Substitutions in a nanobody designed against a dipeptidyl aminopeptidase

The starting design is a nanobody (VHH) modelled against a dipeptidyl aminopeptidase from Paenibacillaceae, possibly just one domain of it. All structures and changes in binding here come from computation, not experiment.

Target sequence: MECIVHFDVVHPDQVKELRGLIMLEAGKAPTEADFLGMFKDMGYELRLSDKDKLVFTPLNANADYKEIRIRNLDTGEDTYVEDRNLKSVISNLLPPQSKPL

Starting nanobody: EVQLVESGGGLVQPGGSLRLSCTASGMLFRINAMGWYRQAPGNQRELAATITSDGSTNYADSVKGRFTISRDKNTVYLQMNSLKPEDTAVYYCHLILRFGPSARFDYWGQGTQVTVSS

Computed backbone of the complex, before any changes:
């Protein structure tokens, strides 16, 4: 399944939004290796700096950008909408018959 | 790879208490919710308790006032008090990772047996 990765390249004076692609097995989240591989294919050599927020920093200290931030992941499943009212999302935690075992 | 490990199940007398724990490991970005579902023999899996990333909790009516869910980083706990025979079930840890409007990933533990019996 295609995972479109929207990310920001943060420069001292501007932020550039770009998109990348990761091919995932269905139902699986991207791994650190998936992100680093996608970035390397795009010409970015990075380390993961913040696992929770998905913030990456350049291996080359002389890079002309400070960091790359994942803005959004899009797998093409539009059944859930992330919005400011998180309390309305509680019903999305109760699938009718979820038996993954 | 994301993994969930439950512990704390067992045999307890009616009126007793148990504390379940579940630790998530792996690439854990943007934990949206963690919780517990349970399944008794012959029944469908049902929600027992959930806690969202903002700390909000939700409980099934059958456990309100007796169960308390809490979370410390990647570990979720279920304190089960005043246990009844009808609480007997396999309890499954549940994790939701969410990063943006259309990126949701659900994970389940293998389950831990809770038996309430004299």
């Amino acid at each position: 399944m295609e995972c479109i990765v929207h990310f920001d390249v943060v420069h001292p004076d501007q932020v550039k939004e770009l998109r990348g692609l990761i091919m995932l097995e269905a139902g699986k989240a991207p791994t650190e290796a998936d992100f680093l591989g996608m970035f390397k294919d795009m010409g970015y050599e990075l380390r993961l700096s913040d696992k929770d927020k998905l913030v990456f920093t350049p291996l080359n200290a002389n890079a002309d950008y400070k960091e790359i931030r994942i803005r959004n992941l899009d797998t093409g499943e539009d059944t859930y909408v992330e919005d400011r009212n998180l309390k309305s999302v509680i019903s999305n935690l109760l699938p009718p018959q979820s038996k993954p075992l | 790879e994301v993994q969930l490990v439950e512990s704390g199940g067992g045999l307890v007398q009616p009126g007793g208490s148990l504390r379940l724990s579940c630790t998530a490991s792996g690439m854990l970005f943007r934990i949206n919710a963690m919780g517990w579902y349970r399944q008794a023999p012959g029944n469908q899996r049902e929600l027992a308790a959930t806690i969202t990333s903002d700390g909000s909790t939700n409980y099934a009516d059958s456990v309100k006032g007796r169960f308390t869910i809490s979370r410390d980083k990647n570990t979720v706990y279920l304190q089960m008090n005043s246990l009844k025979p009808e609480d007997t079930a396999v309890y499954y840890c549940h994790l939701i990772l969410r990063f943006g409007p259309s990126a949701r990933f659900d994970y389940w533990g293998q389950g831990t047996q809770v038996t309430v019996s004299s």

Residues are numbered sequentially along each chain, not by an antibody scheme, and substitutions are always in the binder.

In the binder's CDR1, M27 lies against target T31, E32, F35 and L48, F29 meets target A29, P30, L54 and L73, and R30 makes a backbone hydrogen bond to target D52. In CDR2, N58 touches target I90. CDR3 sets F99 and A103 against the target's strands and F105 and Y107 against the loop around target A29, while S102 hydrogen-bonds to target D74 and T75.

1. Binder F99 rests on target L54, I70, N72 and L73, with a backbone hydrogen bond to L73, and G100 grazes target N72 and L73. Is F99->I/G100->R a good or bad idea for binding? A bad one; predicted affinity drops. No reliable pose emerges. Isoleucine may cover less than the ring, or arginine may crowd the turn.

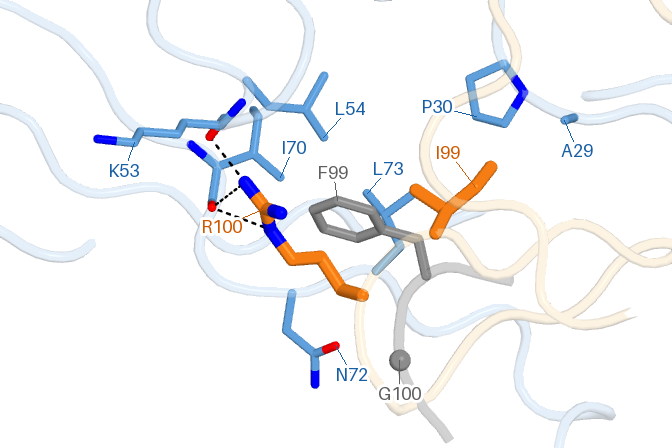
F99->I/G100->R near target L54, I70 and L73, with old side chains gray, new ones orange and target residues blue. Dashes in these pictures mark polar contacts in a single prediction; some don't hold up in repeat predictions, and the text doesn't count them.

2. Binder S102 hydrogen-bonds to target D74 and T75, while N32 (CDR1) and R104 (CDR3) have no stable partners. Might N32->I/S102->Y/R104->V be expected to bind more poorly? No; binding should be similar. The hydrogen bonds vanish, V104 meets target Y80, and a shift in pose lets binder L28 replace M27 against target E32 and F35. Gains and losses may cancel.

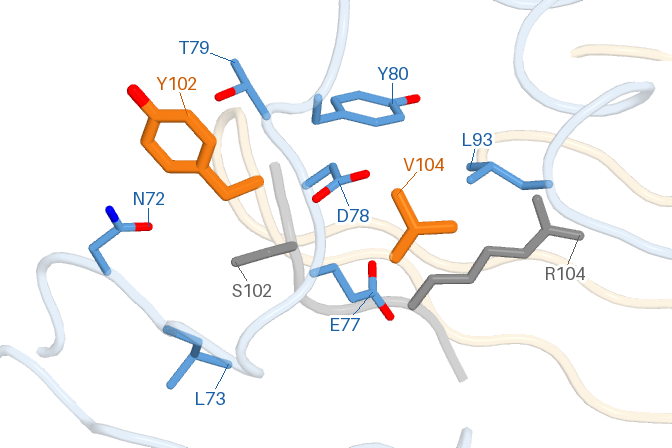
S102->Y/R104->V near target N72, L73 and Y80.

3. Binder T50 and T52, in CDR2, make no lasting contact. Would T50->L/T52->P tighten or loosen the predicted grip? Neither, likely. L50 reaches target V89 and P52 reaches target L93. Nonpolar side chains suit that helix, but these contacts seem to add little.

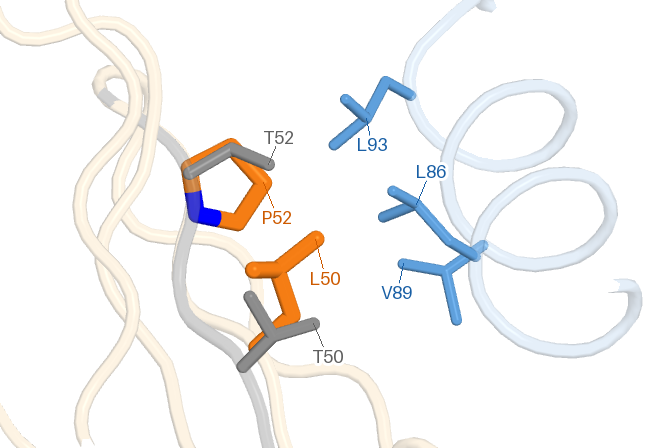
T50->L/T52->P beside target L86, V89 and L93.

4. Binder F105 covers target K28, A29, P30 and T75, and Y107 hydrogen-bonds to the backbone of target A29. How about F105->L/Y107->I, good idea or bad? Bad; computed binding falls. The pose becomes uncertain. Two rings and a hydroxyl are gone, and either substitution could be responsible.

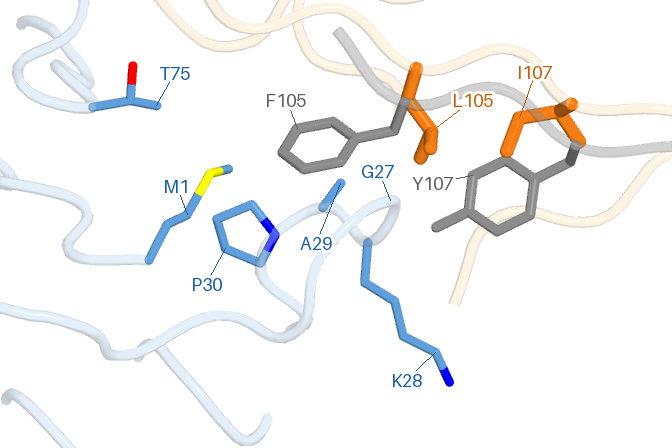
F105->L/Y107->I by target K28, A29, P30 and T75.

5. Neither binder T50 nor I96, in CDR3, steadily touches the target. Should we expect poorer binding from T50->P/I96->R? No; it should bind better, and it becomes the best design so far. Neither new residue makes a stable contact, though binder T52 now meets target V89. The contacts explain little; the effect may be indirect, through loop shape.

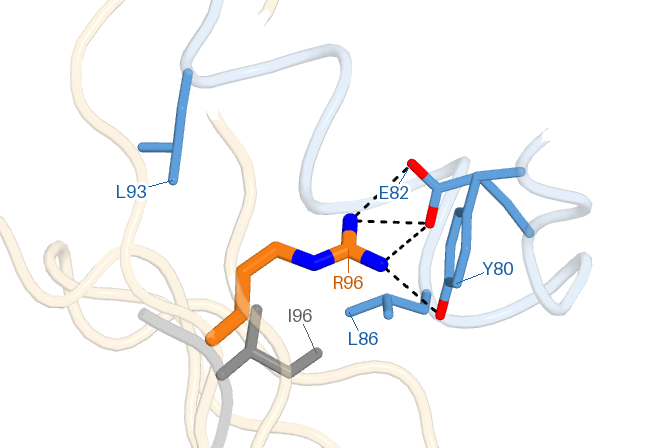
I96->R with target Y80, E82, L86 and L93.

6. Binder F29 sits among target A29, P30, D52, L54 and L73, while S56 (CDR2) is free. Would F29->Y/S56->R tighten or loosen the modelled hold? Loosen it. Yet Y29 keeps most of those neighbours and hydrogen-bonds to the backbone of target P30, and R56 reaches target V89. Burying polar groups against greasy surfaces may cost more than the new contacts repay.

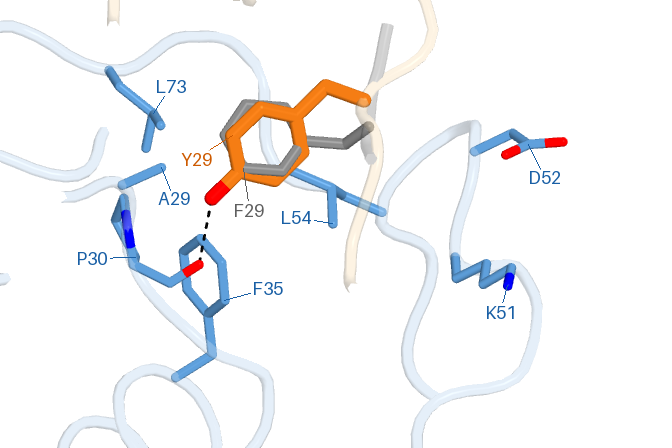
F29->Y among target P30, F35, L54 and L73.

7. Binder M27 lies on target T31, E32, F35, L48 and K51, and F105 on target K28, A29, P30 and T75. Is M27->F/F105->L a good or bad idea? Bad; predicted binding drops sharply. No dependable pose is found. F105->L is shared with trial 4, which casts suspicion on it, though a rigid ring at 27 may also fit poorly.

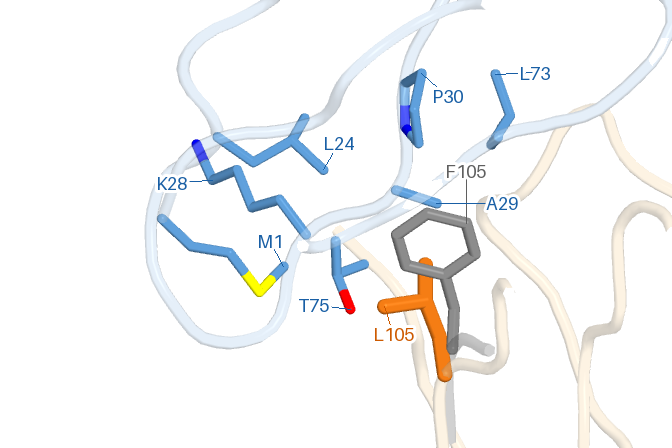
F105->L near target K28, A29, P30 and T75.

8. Binder R96 has no steady partner, while F105 leans on the loop around target A29. Might R96->L/F105->D be expected to bind more poorly? Yes, far more poorly. Its placement is unresolved. Aspartate is small and charged, probably a poor match for target A29 and P30, and losing the arginine may add to the cost.

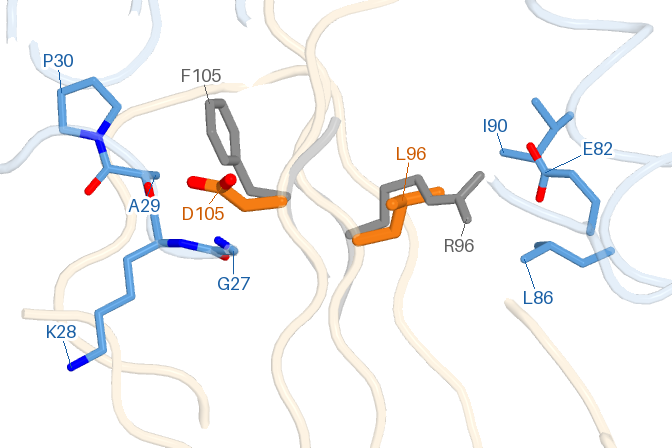
R96->L/F105->D laid onto the earlier pose, with target A29, P30, E82 and L86.

9. In the binder's CDR3, R96 makes no firm contact, G100 brushes target N72 and D106 brushes target G27. Would R96->A/G100->L/D106->N strengthen or weaken predicted binding? Weaken it. The model settles on no pose. Little direct contact was at stake, so these residues may help shape the loop.

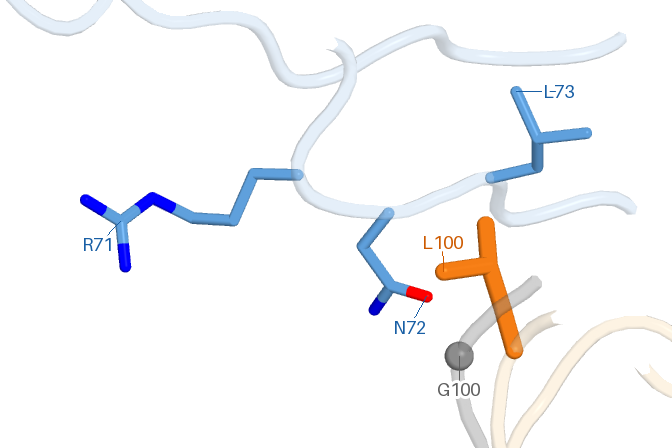
G100->L beside target R71, N72 and L73.

10. Binder N58 now has no stable contact, like R96. Is N58->K/R96->S a good move or a bad one? A bad one; computed affinity declines. Still, K58 meets target I90, S96 grazes target L93, and binder R104 and W108 gain contacts with target N92 and P95. These do not explain the decline, but every replacement of R96 so far has accompanied one.

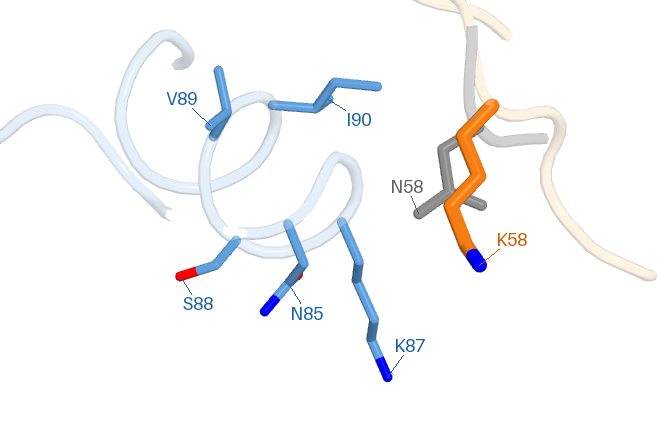
N58->K near target N85, V89 and I90.

11. Binder H94, at the base of CDR3, has no lasting contact, whereas F105 spans target K28, A29, P30 and T75. Is H94->M/F105->V likely to bind more poorly? Yes, much poorer binding is expected. No convincing pose remains. Valine is plausibly too short to cover what the ring did.

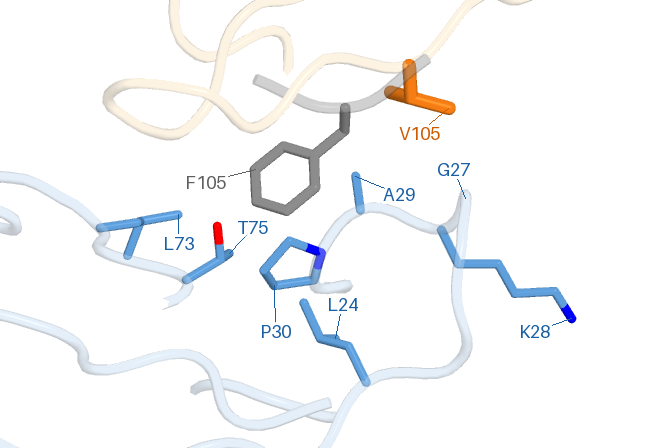
F105->V facing target K28, A29, P30 and T75.

12. Binder N32 and N58 both lack steady partners. Would N32->T/N58->K tighten or loosen the predicted grip? Probably neither. Both new residues stay free, and the pose shifts so that binder L28 takes over from M27 at target T31 and F35. With K58 tolerated here, R96->S looks the likelier cause in trial 10.

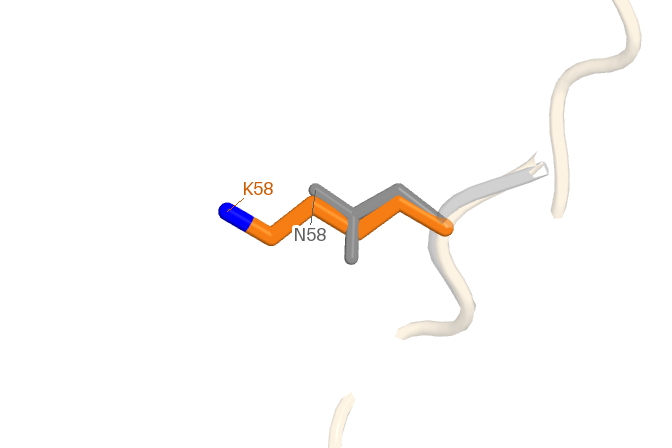
N58->K with the old binder laid onto the new pose, and no target residue close enough to draw.

13. Binder L28 skims target K51 and D52, T52 touches target V89, and F99 contacts target K53, L54 and I70 through L73. What of L28->M/T52->V/F99->N, good idea or bad? Bad; modelled binding weakens. The pose is no longer trustworthy. A small polar asparagine against leucines and isoleucine is the likeliest cause, though it is not tested alone.

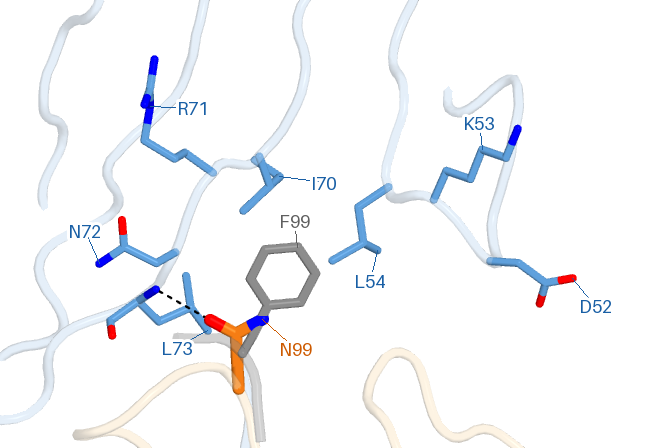
F99->N near target L54, I70 and L73.

14. Binder P50 has no stable contact, and D106 only skirts target G27. Might P50->T/D106->N be expected to bind less well? Yes, far less well. No clear pose is obtained, and the old contacts do not say why. Undoing the proline from trial 5 may matter, as may D106->N, which also appears in trial 9.

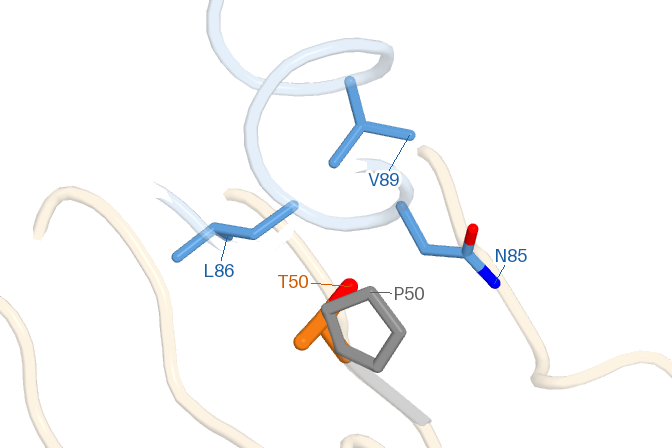
P50->T laid onto the earlier pose, near target N85, L86 and V89.

15. Binder F29 nestles against target A29, P30, D52, L54 and L73, F105 lies on the same A29 and P30, and N32 is free. Would F29->R/N32->Q/F105->L tighten or loosen the computed hold? Loosen it greatly. The binder cannot be placed reliably. A charge enters a largely nonpolar site just as a nearby ring is lost, and both probably hurt.

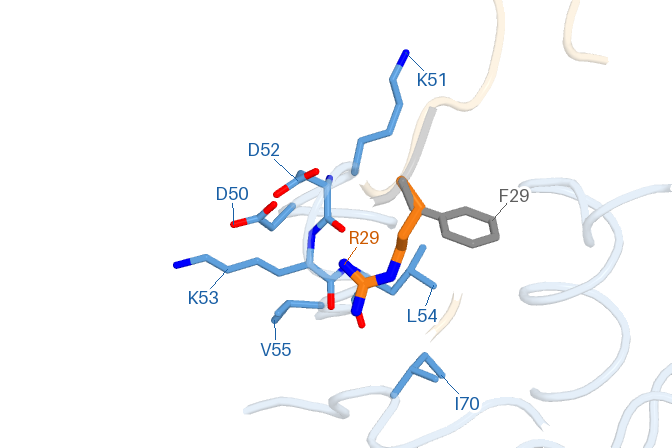
F29->R laid onto the earlier pose, with target D52, L54 and I70.

16. Binder P50 makes no steady contact, while F105 rests on target K28, A29, P30 and T75. Is P50->W/F105->L a good or bad idea? Bad; predicted affinity falls steeply. There is no credible pose. Tryptophan may be too bulky, but F105->L has now accompanied a loss with several different partners, suggesting that the ring matters.

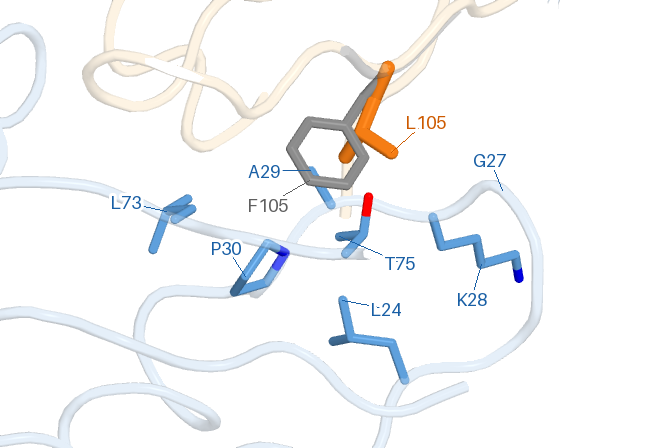
F105->L laid onto the earlier pose, by target K28, A29, P30 and T75.

17. Binder L28 grazes target K51 and D52, F29 contacts target A29, P30, D52, L54 and L73, and R30 makes backbone hydrogen bonds with target D52. Might L28->F/F29->L/R30->G be expected to bind more poorly? No; it should bind better, and is carried forward. The pose shifts. L29 displaces binder M27 from target T31, E32 and F35, G30 pairs its backbone with target K51, and F28 only grazes that lysine. Binder I31 and A33 reach the helix at target L93 and I90. Glycine's flexibility may permit this rearrangement, but no substitution earns the credit alone.

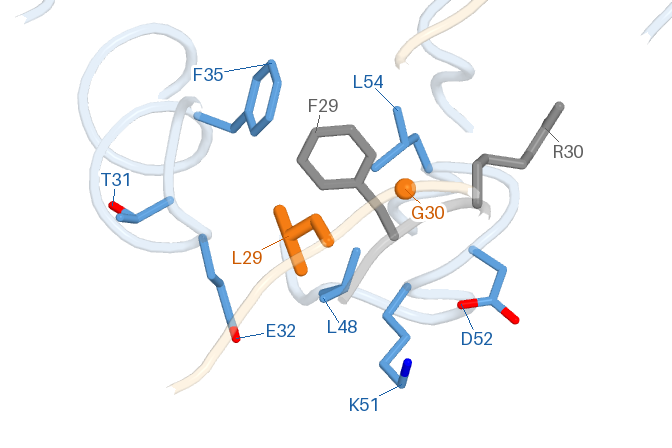
F29->L/R30->G near target T31, E32, F35, K51 and L54.

18. Binder Y59 (CDR2) brushes target N85, and F99 now lies on target A29, P30, F35, L54 and L73. Would Y59->D/F99->V tighten or loosen the predicted grip? Loosen it considerably. No pose is well supported. Like isoleucine and asparagine before it, valine probably cannot fill the space the ring occupies.

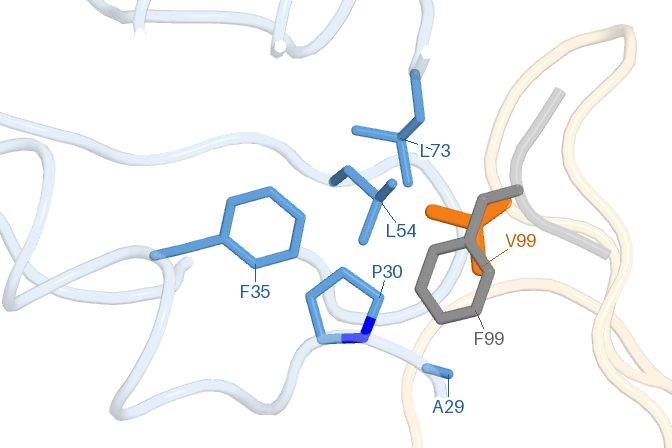
F99->V among target P30, F35, L54 and L73.

19. Binder N32 has no firm contact, and S102 now just brushes target L73. Is N32->D/S102->T a good or bad idea? A good one; predicted affinity rises, and both substitutions are kept. D32 only grazes target I90, and T102 target N72 and L73. But the pose shifts, bringing binder F28 onto target T31, E32 and F35, while L29 leaves the latter two and binder E1 loses a salt bridge to target K28. The ring's new seat may explain the gain.

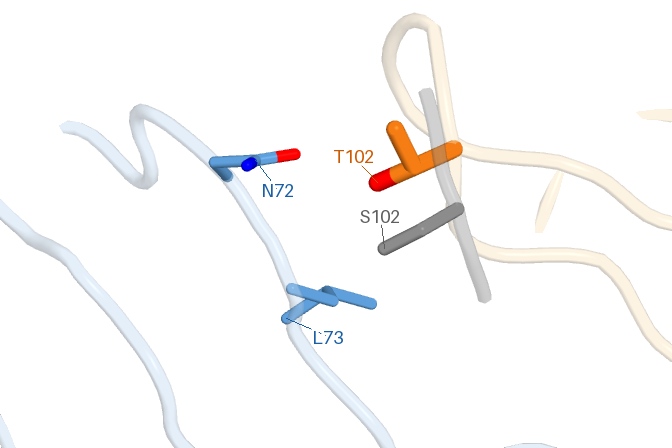
S102->T beside target N72 and L73.

The best design overall comes from trial 19 and carries L28->F/F29->L/R30->G/N32->D/T50->P/I96->R/S102->T. It is predicted to bind far better than the starting design, with a confidently modelled interface.

Final nanobody: EVQLVESGGGLVQPGGSLRLSCTASGMFLGIDAMGWYRQAPGNQRELAAPITSDGSTNYADSVKGRFTISRDKNTVYLQMNSLKPEDTAVYYCHLRLRFGPTARFDYWGQGTQVTVSS

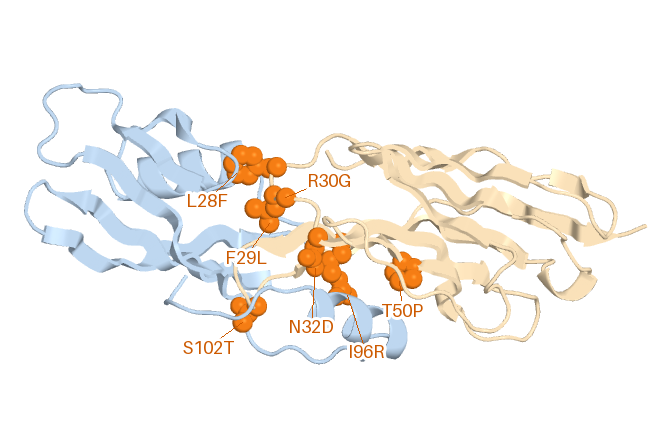
The final complex, with the target pale blue, the binder pale orange and side chains that differ from the start as orange spheres.

The predictions favor nonpolar side chains on neighbouring patches of this target. Binder F28 covers the patch around target F35, L48 and L54, with L29 on target A29 and P30. In CDR3, they favor phenylalanine at 99, against target L54, I70 and L73, and at 105, against target K28, A29, P30 and T75. Binder Y107 adds a hydrogen bond to the backbone of target A29. The target helix from N85 to L93 is met by binder framework L47 and CDR2 residues T52, D54 and N58, though extra nonpolar contact there brings no evident gain by itself.

The predictions also favor keeping binder P50, R96, G100 and D106, despite their slight or absent contacts. They disfavor smaller side chains at 99 or 105, and a hydroxyl or charge at 29. Since every trial combines substitutions, these preferences are inferences, best supported where the same position gives the same result with different partners.